The starting design is a 91-residue helical minibinder, modelled against an actinomycete pyridoxamine 5'-phosphate oxidase N-terminal domain-containing protein.

Target: MNQRARIVMTEDEITAFIGESRKLQLGTINPDGTPHMVTMFYGLTEGRISFWTYGKAQKTLNIQRDARVSCLIEAGEEYSDLRGVLLYGTARRIDDSEGILEIGMNVARRMAGMPDAEELLTEYVAYTGHKRVAFVVEPTRVISWDHRKLATPV

Starting design: MFEEIKEILKELIKLFKKNNDPDVFEELLEILEELYDYLKGEYKKYKKLFAKVDDDDDSFYALFDQYRLMLFILRKLIKRIEKRRNKAKKK

Predicted complex (target, then binder):
């Protein structure tokens, strides 16, 4: 068994890691084929990574042309503590008001982390949502690693 | 910074929901106004600084969205506490 097989996360570990994190690096494809990279706060909608952004943003235009995306979530500073999930998939666009507000609320809750502020978050999402679109990421391939599974002496 | 301010806001929201004492509301408003002014100043400074870099605004989306959310919450909470304080001062 090679070192990569020993460090792969289980499905439950991936779910927990995605649930604990709040930010990802989103990769989209520019018109000239170069990668566009942006940090996004995200939410979970029926277990899938979801986010919202402005309708005219570069990432939105990129996804309209080519829906393929990559999502990187990582943590750790030292080699023995490095961990992450790299998710390849396609971004399915959500254009209806109810869907946009649902995803916006899922993101805002994770961004805020203030359960007693639900009414205020609802107002925020309604206030800003009219200029936004939302996306759900449909995964096609998931890569993971957790170096803490290597019982490496220091 | 954001995590520390977020923890402060959680406690202030709890105090606001548990109280109807106008003296408590005055103390909450003082703290919230200082937080609002600080964050608003930082937001304006960073918006001005980063406007010189790339105009697509995508590079710093997460940072600015965090400011927008916090400033919105602060403004709305201040208004709600002011309203409750004014009602509590009237008999």

The binder's third helix lies across the target's strands and helices. Its Tyr61 rests against target Met40, Thr53 and Tyr54, Leu69 against target Met111, Ala112 and Tyr124, and Phe72 against target Glu123, Tyr124 and Tyr127. The first helix flanks the target loop carrying Met114 and Asp116, and binder Asp58 pairs with target Lys59.

All structures and effects here are computed predictions, not measurements. Each design mutates the binder and is compared with the parent sequence, the best so far.

## Design 1

Q: Should Y61L+L69Q+F72L+R80V be considered a predicted gain-of-binding variant?

A: No, it is predicted to lose a great deal, and has no reliable pose. The mutations remove two aromatic rings, put a polar group among nonpolar neighbours and give up salt bridges to target Glu119 and Glu123. Any of these could contribute.

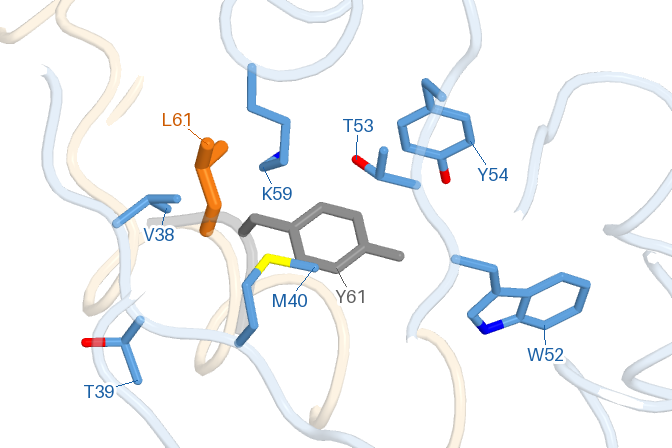
Y61L laid onto the parent's pose near target Met40, Thr53 and Tyr54, with the old side chain gray, the new one orange and target residues blue. Here and below, any dashes link polar atoms that lie close in one sampled model; only those that persist from model to model count as bonds in the text.

## Design 2

Q: Might D58N+I73T be expected to bind the target more poorly?

A: Yes, poorer binding is expected. Neutral Asn58 loses the salt bridge to target Lys59 and the nearby backbone hydrogen bonds, touching target Val38 instead. Thr73 trades target Met114 for Leu120. The lost charge pair is a plausible cause, though it is not isolated.

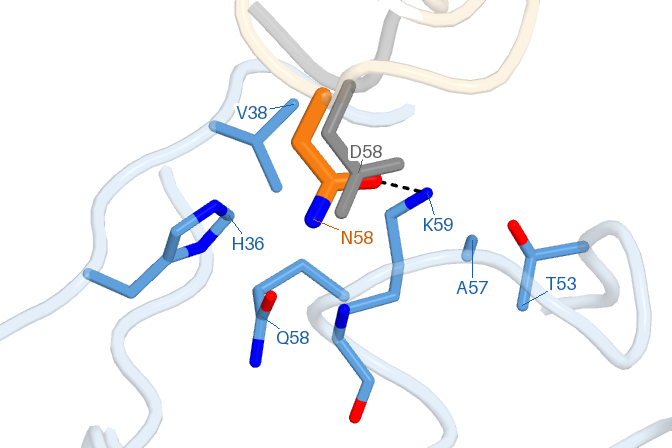
D58N with target Val38, Gln58 and Lys59.

## Design 3

Q: Is E3A+K6E+Y61R+R80A predicted to weaken binding?

A: Yes, greatly. Glu6 takes over binder Glu3's salt bridge to target Arg22, but Ala80 has no lasting contact. Arg61 keeps only target Tyr54 of the tyrosine's partners, suggesting that a flexible, charged chain substitutes poorly for the ring.

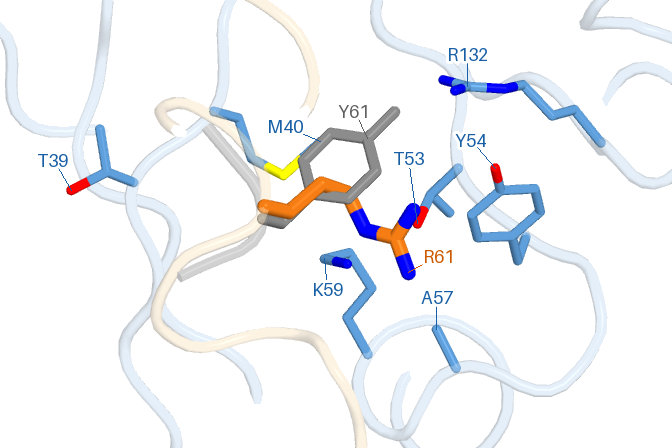
Y61R with target Met40, Thr53, Tyr54 and Arg132.

## Design 4

Q: Which better describes D58Y+S59A+R68M+I73Y in the model: a stronger binder than the parent sequence, or a weaker one?

A: A much weaker one, by prediction. Tyr58 and Ala59 make no sustained contact, and Met68 exchanges a hydrogen bond to target Tyr54 for contact with target Tyr124 and Tyr127. Tyr73 reaches target Leu120 and Leu121, while binder Leu9 and Lys10 leave target Met114. The new contacts apparently cannot cover the losses.

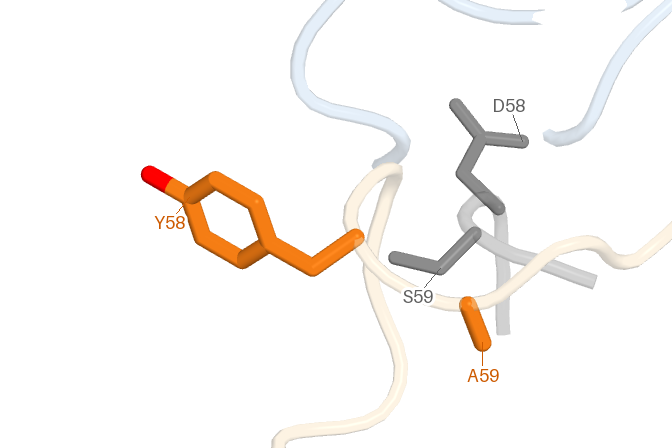
D58Y and S59A, with the old binder laid onto the new pose and no target residues drawn.

## Design 5

Q: Is predicted binding increased, decreased or unchanged by L9W+K17R+L69I+R80M?

A: Sharply decreased, and the model cannot place the binder with confidence. Trp9 adds bulk where leucine met target Met114, Ile69 branches closer to the backbone, and Met80 cannot form salt bridges. Without a dependable pose, the cause stays open.

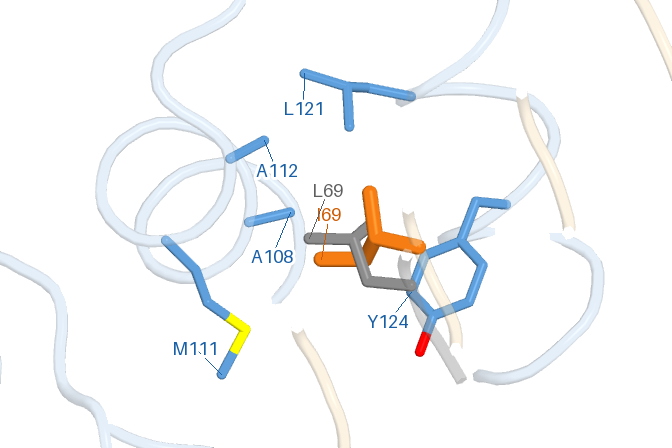
L69I with target Met111, Ala112 and Tyr124.

## Design 6

Q: Does the model make E3Q+I13Y+D65Q+L69M a gain-of-binding variant?

A: No, it is predicted to lose binding. Gln3 and Gln65 give up salt bridges to target Arg22 and Arg132 respectively, though Gln65 hydrogen-bonds to target Tyr54 and Arg132. Tyr13 extends to target Ala117 and Leu120, and Met69 keeps leucine's partners. The lost charge pairs may matter, but cannot be separated from the rest.

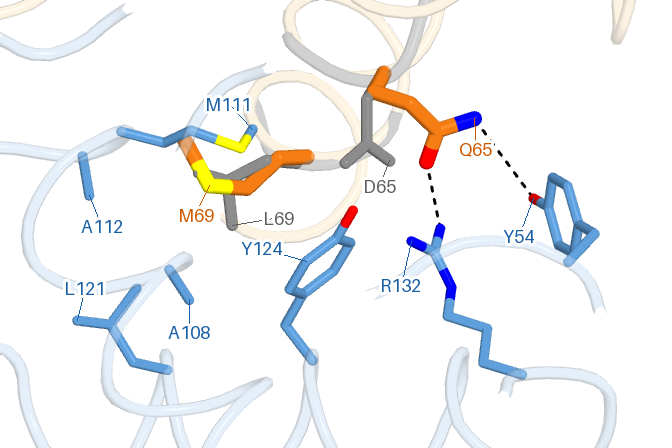
L69M and D65Q with target Tyr54, Met111, Tyr124 and Arg132.

## Design 7

Q: Would S59V+K76R be expected to bind more poorly?

A: No; it is predicted to bind better and becomes the parent sequence. Val59, like serine, only grazes target Val38, and Arg76 keeps the salt bridge to target Glu123, so these contacts do not explain the gain. Elsewhere, binder Asp58 adds a hydrogen bond to target His36, and Leu69 reaches target Ala108 and Leu121, perhaps reflecting a snugger fit.

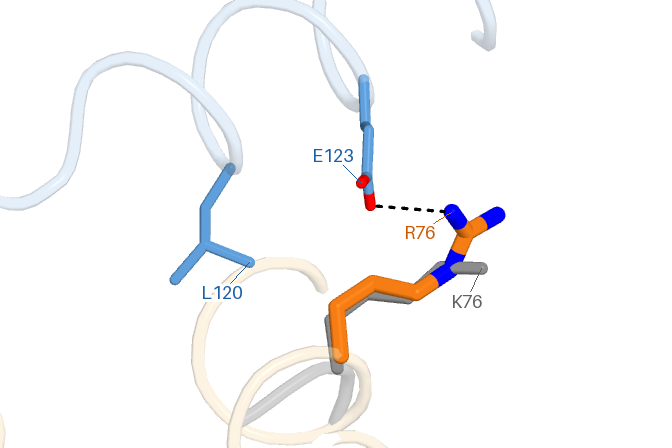
K76R with target Leu120 and Glu123.

## Design 8

Q: Does A62G+R68E weaken modelled binding?

A: Yes, it does. Glu68 removes a like-charge pairing with target Arg132, but forms no salt bridge and loses the hydrogen bond to target Tyr54. Gly62 lacks the methyl group that met target Thr39 and Phe41, and binder Tyr61 sheds contacts too. Glycine may also loosen the helix.

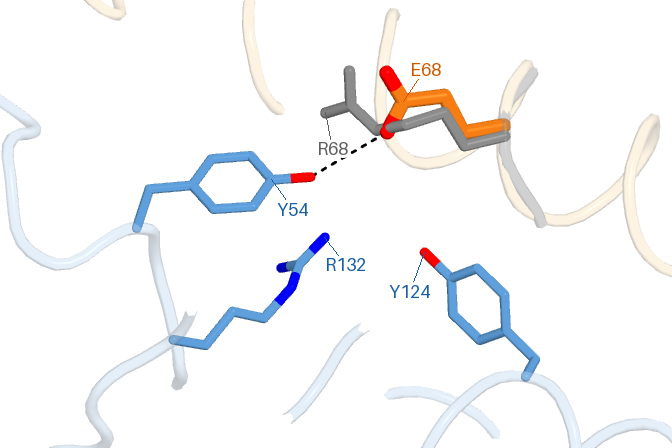
R68E with target Tyr54, Tyr124 and Arg132.

## Design 9

Q: Is Q66I+I73Y+R76Y+L77F predicted to be a stronger binder than the parent sequence, or a weaker one?

A: A far weaker one, with no trustworthy pose. Aromatic rings at 73 and 77 might crowd target Leu120, and Tyr76 cannot keep the salt bridge to target Glu123. Ile66 also replaces the polar side chain beside target Phe41.

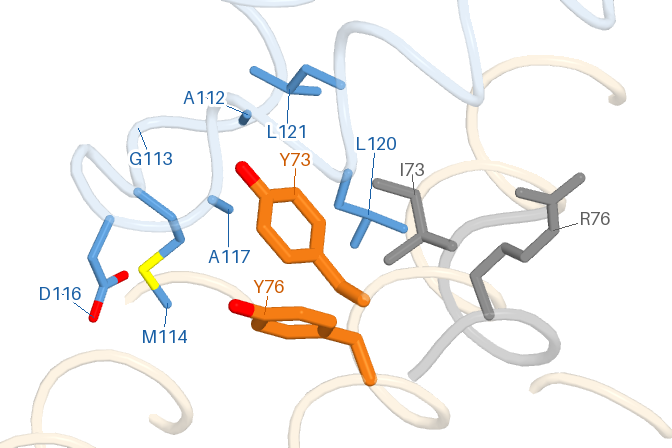
I73Y and R76Y with target Met114, Leu120 and Leu121.

## Design 10

Q: Would you classify predicted binding for E3D+L69F as increased, decreased or unchanged?

A: Greatly decreased. The shorter Asp3 loses the salt bridge to target Arg22. Phe69 keeps most of leucine's partners but not target Ala108, and binder Tyr61 loses its hydrogen bonds to target Trp52 and Arg132. The rigid ring may shift how the helix sits.

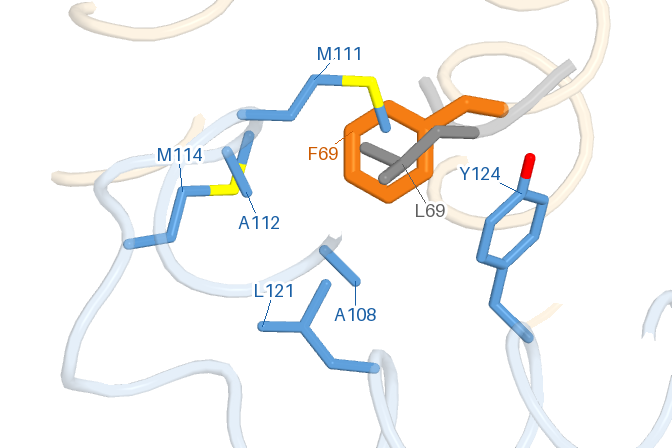
L69F with target Ala108, Met111, Leu121 and Tyr124.

## Design 11

Q: Should K17R+D57R count as a predicted gain of binding?

A: No, it is predicted to lose binding. Arg17 swaps a hydrogen bond to the backbone of target Asp116 for a salt bridge with that residue. Arg57 sits at the fringe near target Lys56, where positive charge may be unwelcome, but these contacts explain little.

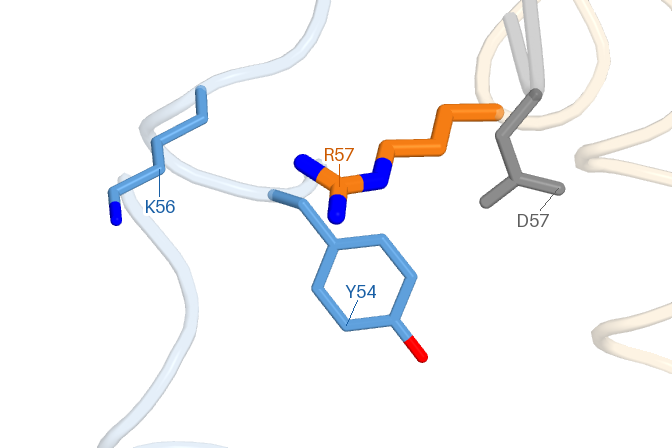
D57R with target Tyr54 and Lys56.

## Design 12

Q: Might D58E+A62T+F72W+R80E be expected to bind more poorly?

A: Yes, much poorer binding is expected. Thr62 and Trp72 gain hydrogen bonds to the backbone of target Thr39 and Leu120, respectively. However, Glu58 retains only its salt bridge to target Lys59, and Glu80 puts an acid where arginine paired with target Glu119 and Glu123, which probably costs binding.

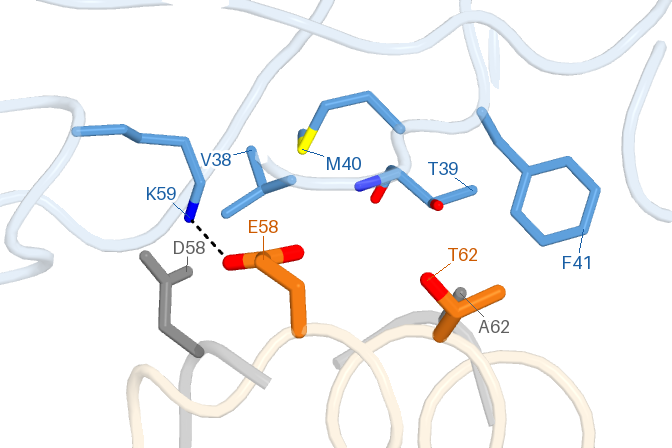
D58E and A62T near target Thr39, Phe41 and Lys59, with the old binder laid onto the new pose.

## Design 13

Q: Is K6F+F72H predicted to weaken binding?

A: Yes, severely. Phe6 touches target Ala112 and Met114 but loses lysine's hydrogen bond to the backbone of target Met111. The smaller, more polar His72 bonds to the backbone of target Tyr124 yet no longer reaches target Tyr127. This aromatic patch may prefer phenylalanine's shape and nonpolar surface.

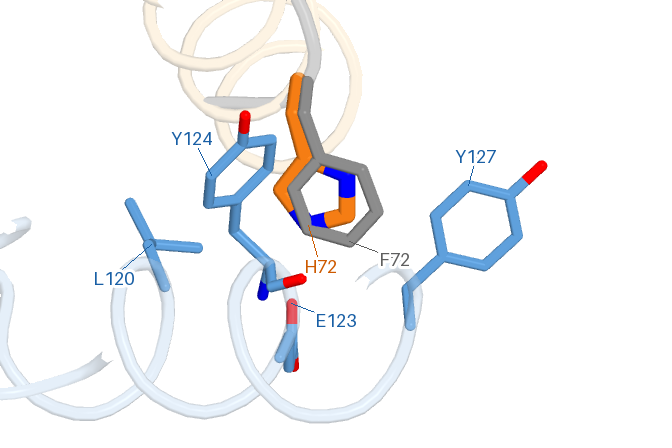
F72H with target Glu123, Tyr124 and Tyr127.

## Design 14

Q: Which better describes the prediction for V59M+F72V: stronger than the parent sequence, or weaker?

A: Much weaker, and no pose is convincing. Binder Val59 had little contact to lose, whereas Phe72 lay against target Tyr124 and Tyr127. Losing the ring is the likelier cause, in line with the other substitutions at 72, although Met59 could contribute.

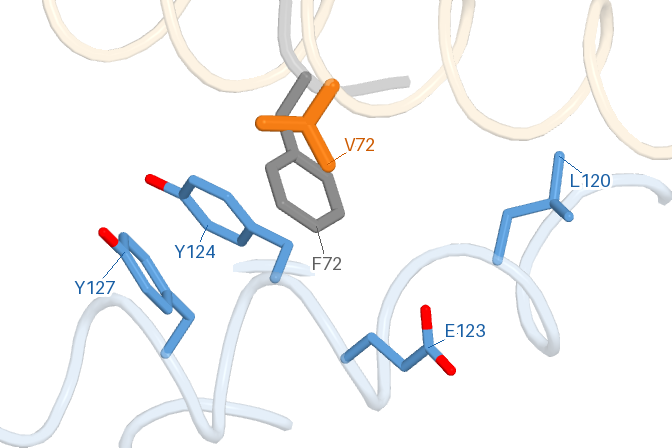
F72V with target Glu123, Tyr124 and Tyr127.

## Design 15

Q: Does K14R+D65G leave computed binding increased, decreased or unchanged?

A: Decreased, by a wide margin. Arg14 loses a faint contact with target Asp116. Gly65 gives up the hydrogen bond to target Tyr124 and the salt bridge to target Arg132, and binder Tyr61 loses contacts as well. Beyond the missing bonds, glycine's flexibility may unsettle the helix.

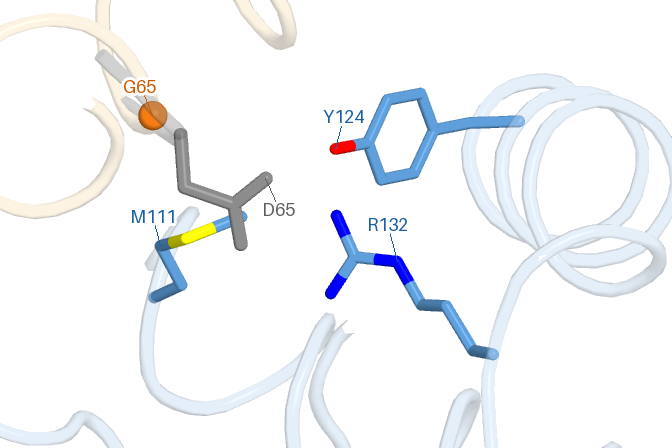
D65G with target Met111, Tyr124 and Arg132.

## Design 16

Q: Should D58E+Q66H be considered a predicted gain-of-binding variant?

A: No, a loss is predicted. Glu58 keeps the salt bridge to target Lys59 but not the hydrogen bond to target His36. His66 adds target Met111 to its contact with target Phe41, while binder Lys6 leaves target Met111 and Ala112 for Met114. These mixed changes give no clear explanation.

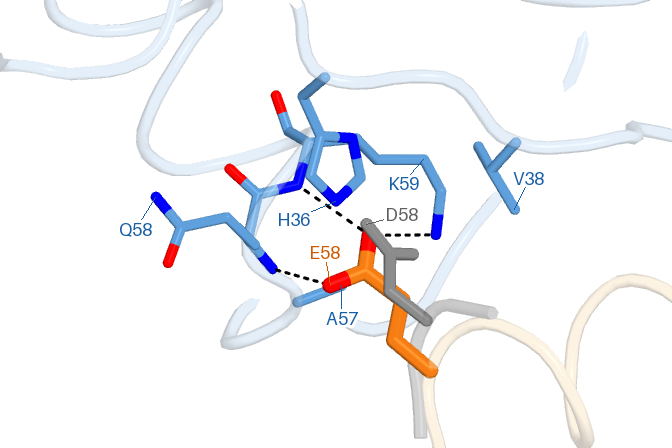
D58E with target His36, Gln58 and Lys59.

## Design 17

Q: Might A62E+Q66E+L69M+R80H be expected to bind more poorly?

A: No; it is predicted to bind better and becomes the parent sequence. Glu62 forms a salt bridge with target Lys59, hydrogen-bonds to target Thr53 and lies against target Val38 and Met40. Glu66 pairs with target Arg22, replacing binder Glu3, and touches target Phe41 and Met111. Met69 keeps target Met111, Ala112 and Tyr124, and His80 trades arginine's salt bridges for a hydrogen bond to target Glu123.

Glutamate plausibly suits this region because its carbon chain covers nonpolar surface while its tip reaches a positive charge. No mutation is isolated, however, and the gain comes despite binder Tyr61 losing contacts.

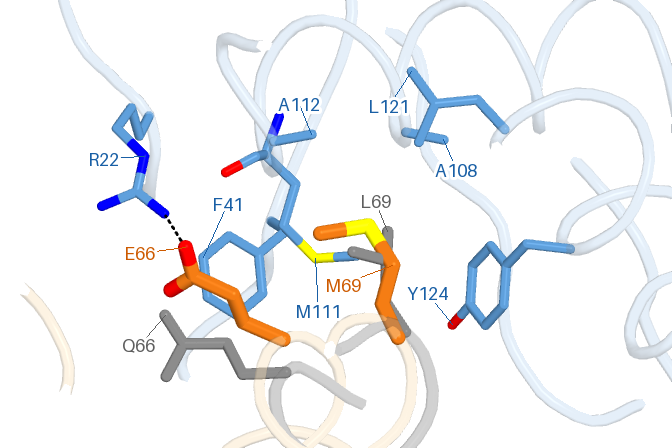
L69M and Q66E with target Arg22, Phe41, Met111 and Tyr124.

## Design 18

Q: Does L9F+D65A weaken predicted binding?

A: No, predicted binding looks about the same, and the parent sequence stays. Ala65 loses the bonds to target Tyr124 and Arg132 and touches target Phe41 instead, while Phe9 adds target Leu120 to its contact with target Met114. New nonpolar contacts may offset the loss, and alanine favors a helix far more than glycine does. Binder Asp65 thus appears dispensable in this setting.

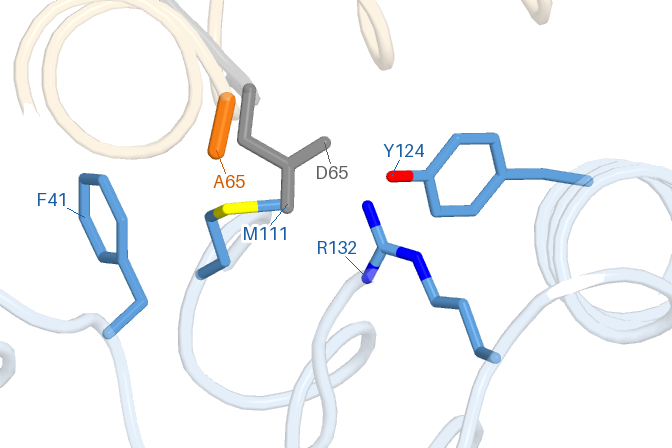
D65A with target Phe41, Met111, Tyr124 and Arg132.

## What the target wants

Design 17 is the best overall, with a confidently predicted interface. It carries S59V+K76R and A62E+Q66E+L69M+R80H.

Final design: MFEEIKEILKELIKLFKKNNDPDVFEELLEILEELYDYLKGEYKKYKKLFAKVDDDDDVFYELFDEYRMMLFILRRLIKHIEKRRNKAKKK

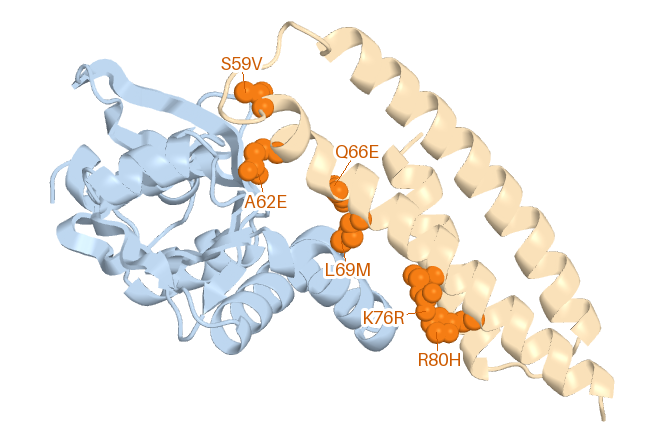
The final complex, with the target pale blue, the binder pale orange and side chains that differ from the start as orange spheres.

Because mutations always come in groups, preferences at single positions are inferences. The predictions favor a nonpolar core on the binder's third helix: Phe72 against target Tyr124 and Tyr127, methionine or leucine at 69 against target Met111 and Ala112, and Ile73 and Leu77 against target Leu120. Binder Tyr61 is best kept beside target Tyr54, and the first helix covers target Met114 and Asp116.

Around this core, they favor matched charges: binder Glu62 with target Lys59, Glu66 with target Arg22, and Arg76 with target Glu123. Binder Asp65 pairs with target Arg132, though alanine is tolerated there alongside Phe9.

The predictions discourage glycine at binder positions 62 and 65, glutamine, isoleucine or phenylalanine at 69, and tyrosine at 73. Every design that replaces binder Tyr61, Arg68 or Phe72 also fares worse, as does every one replacing Asp58, although that residue is not among the final contacts.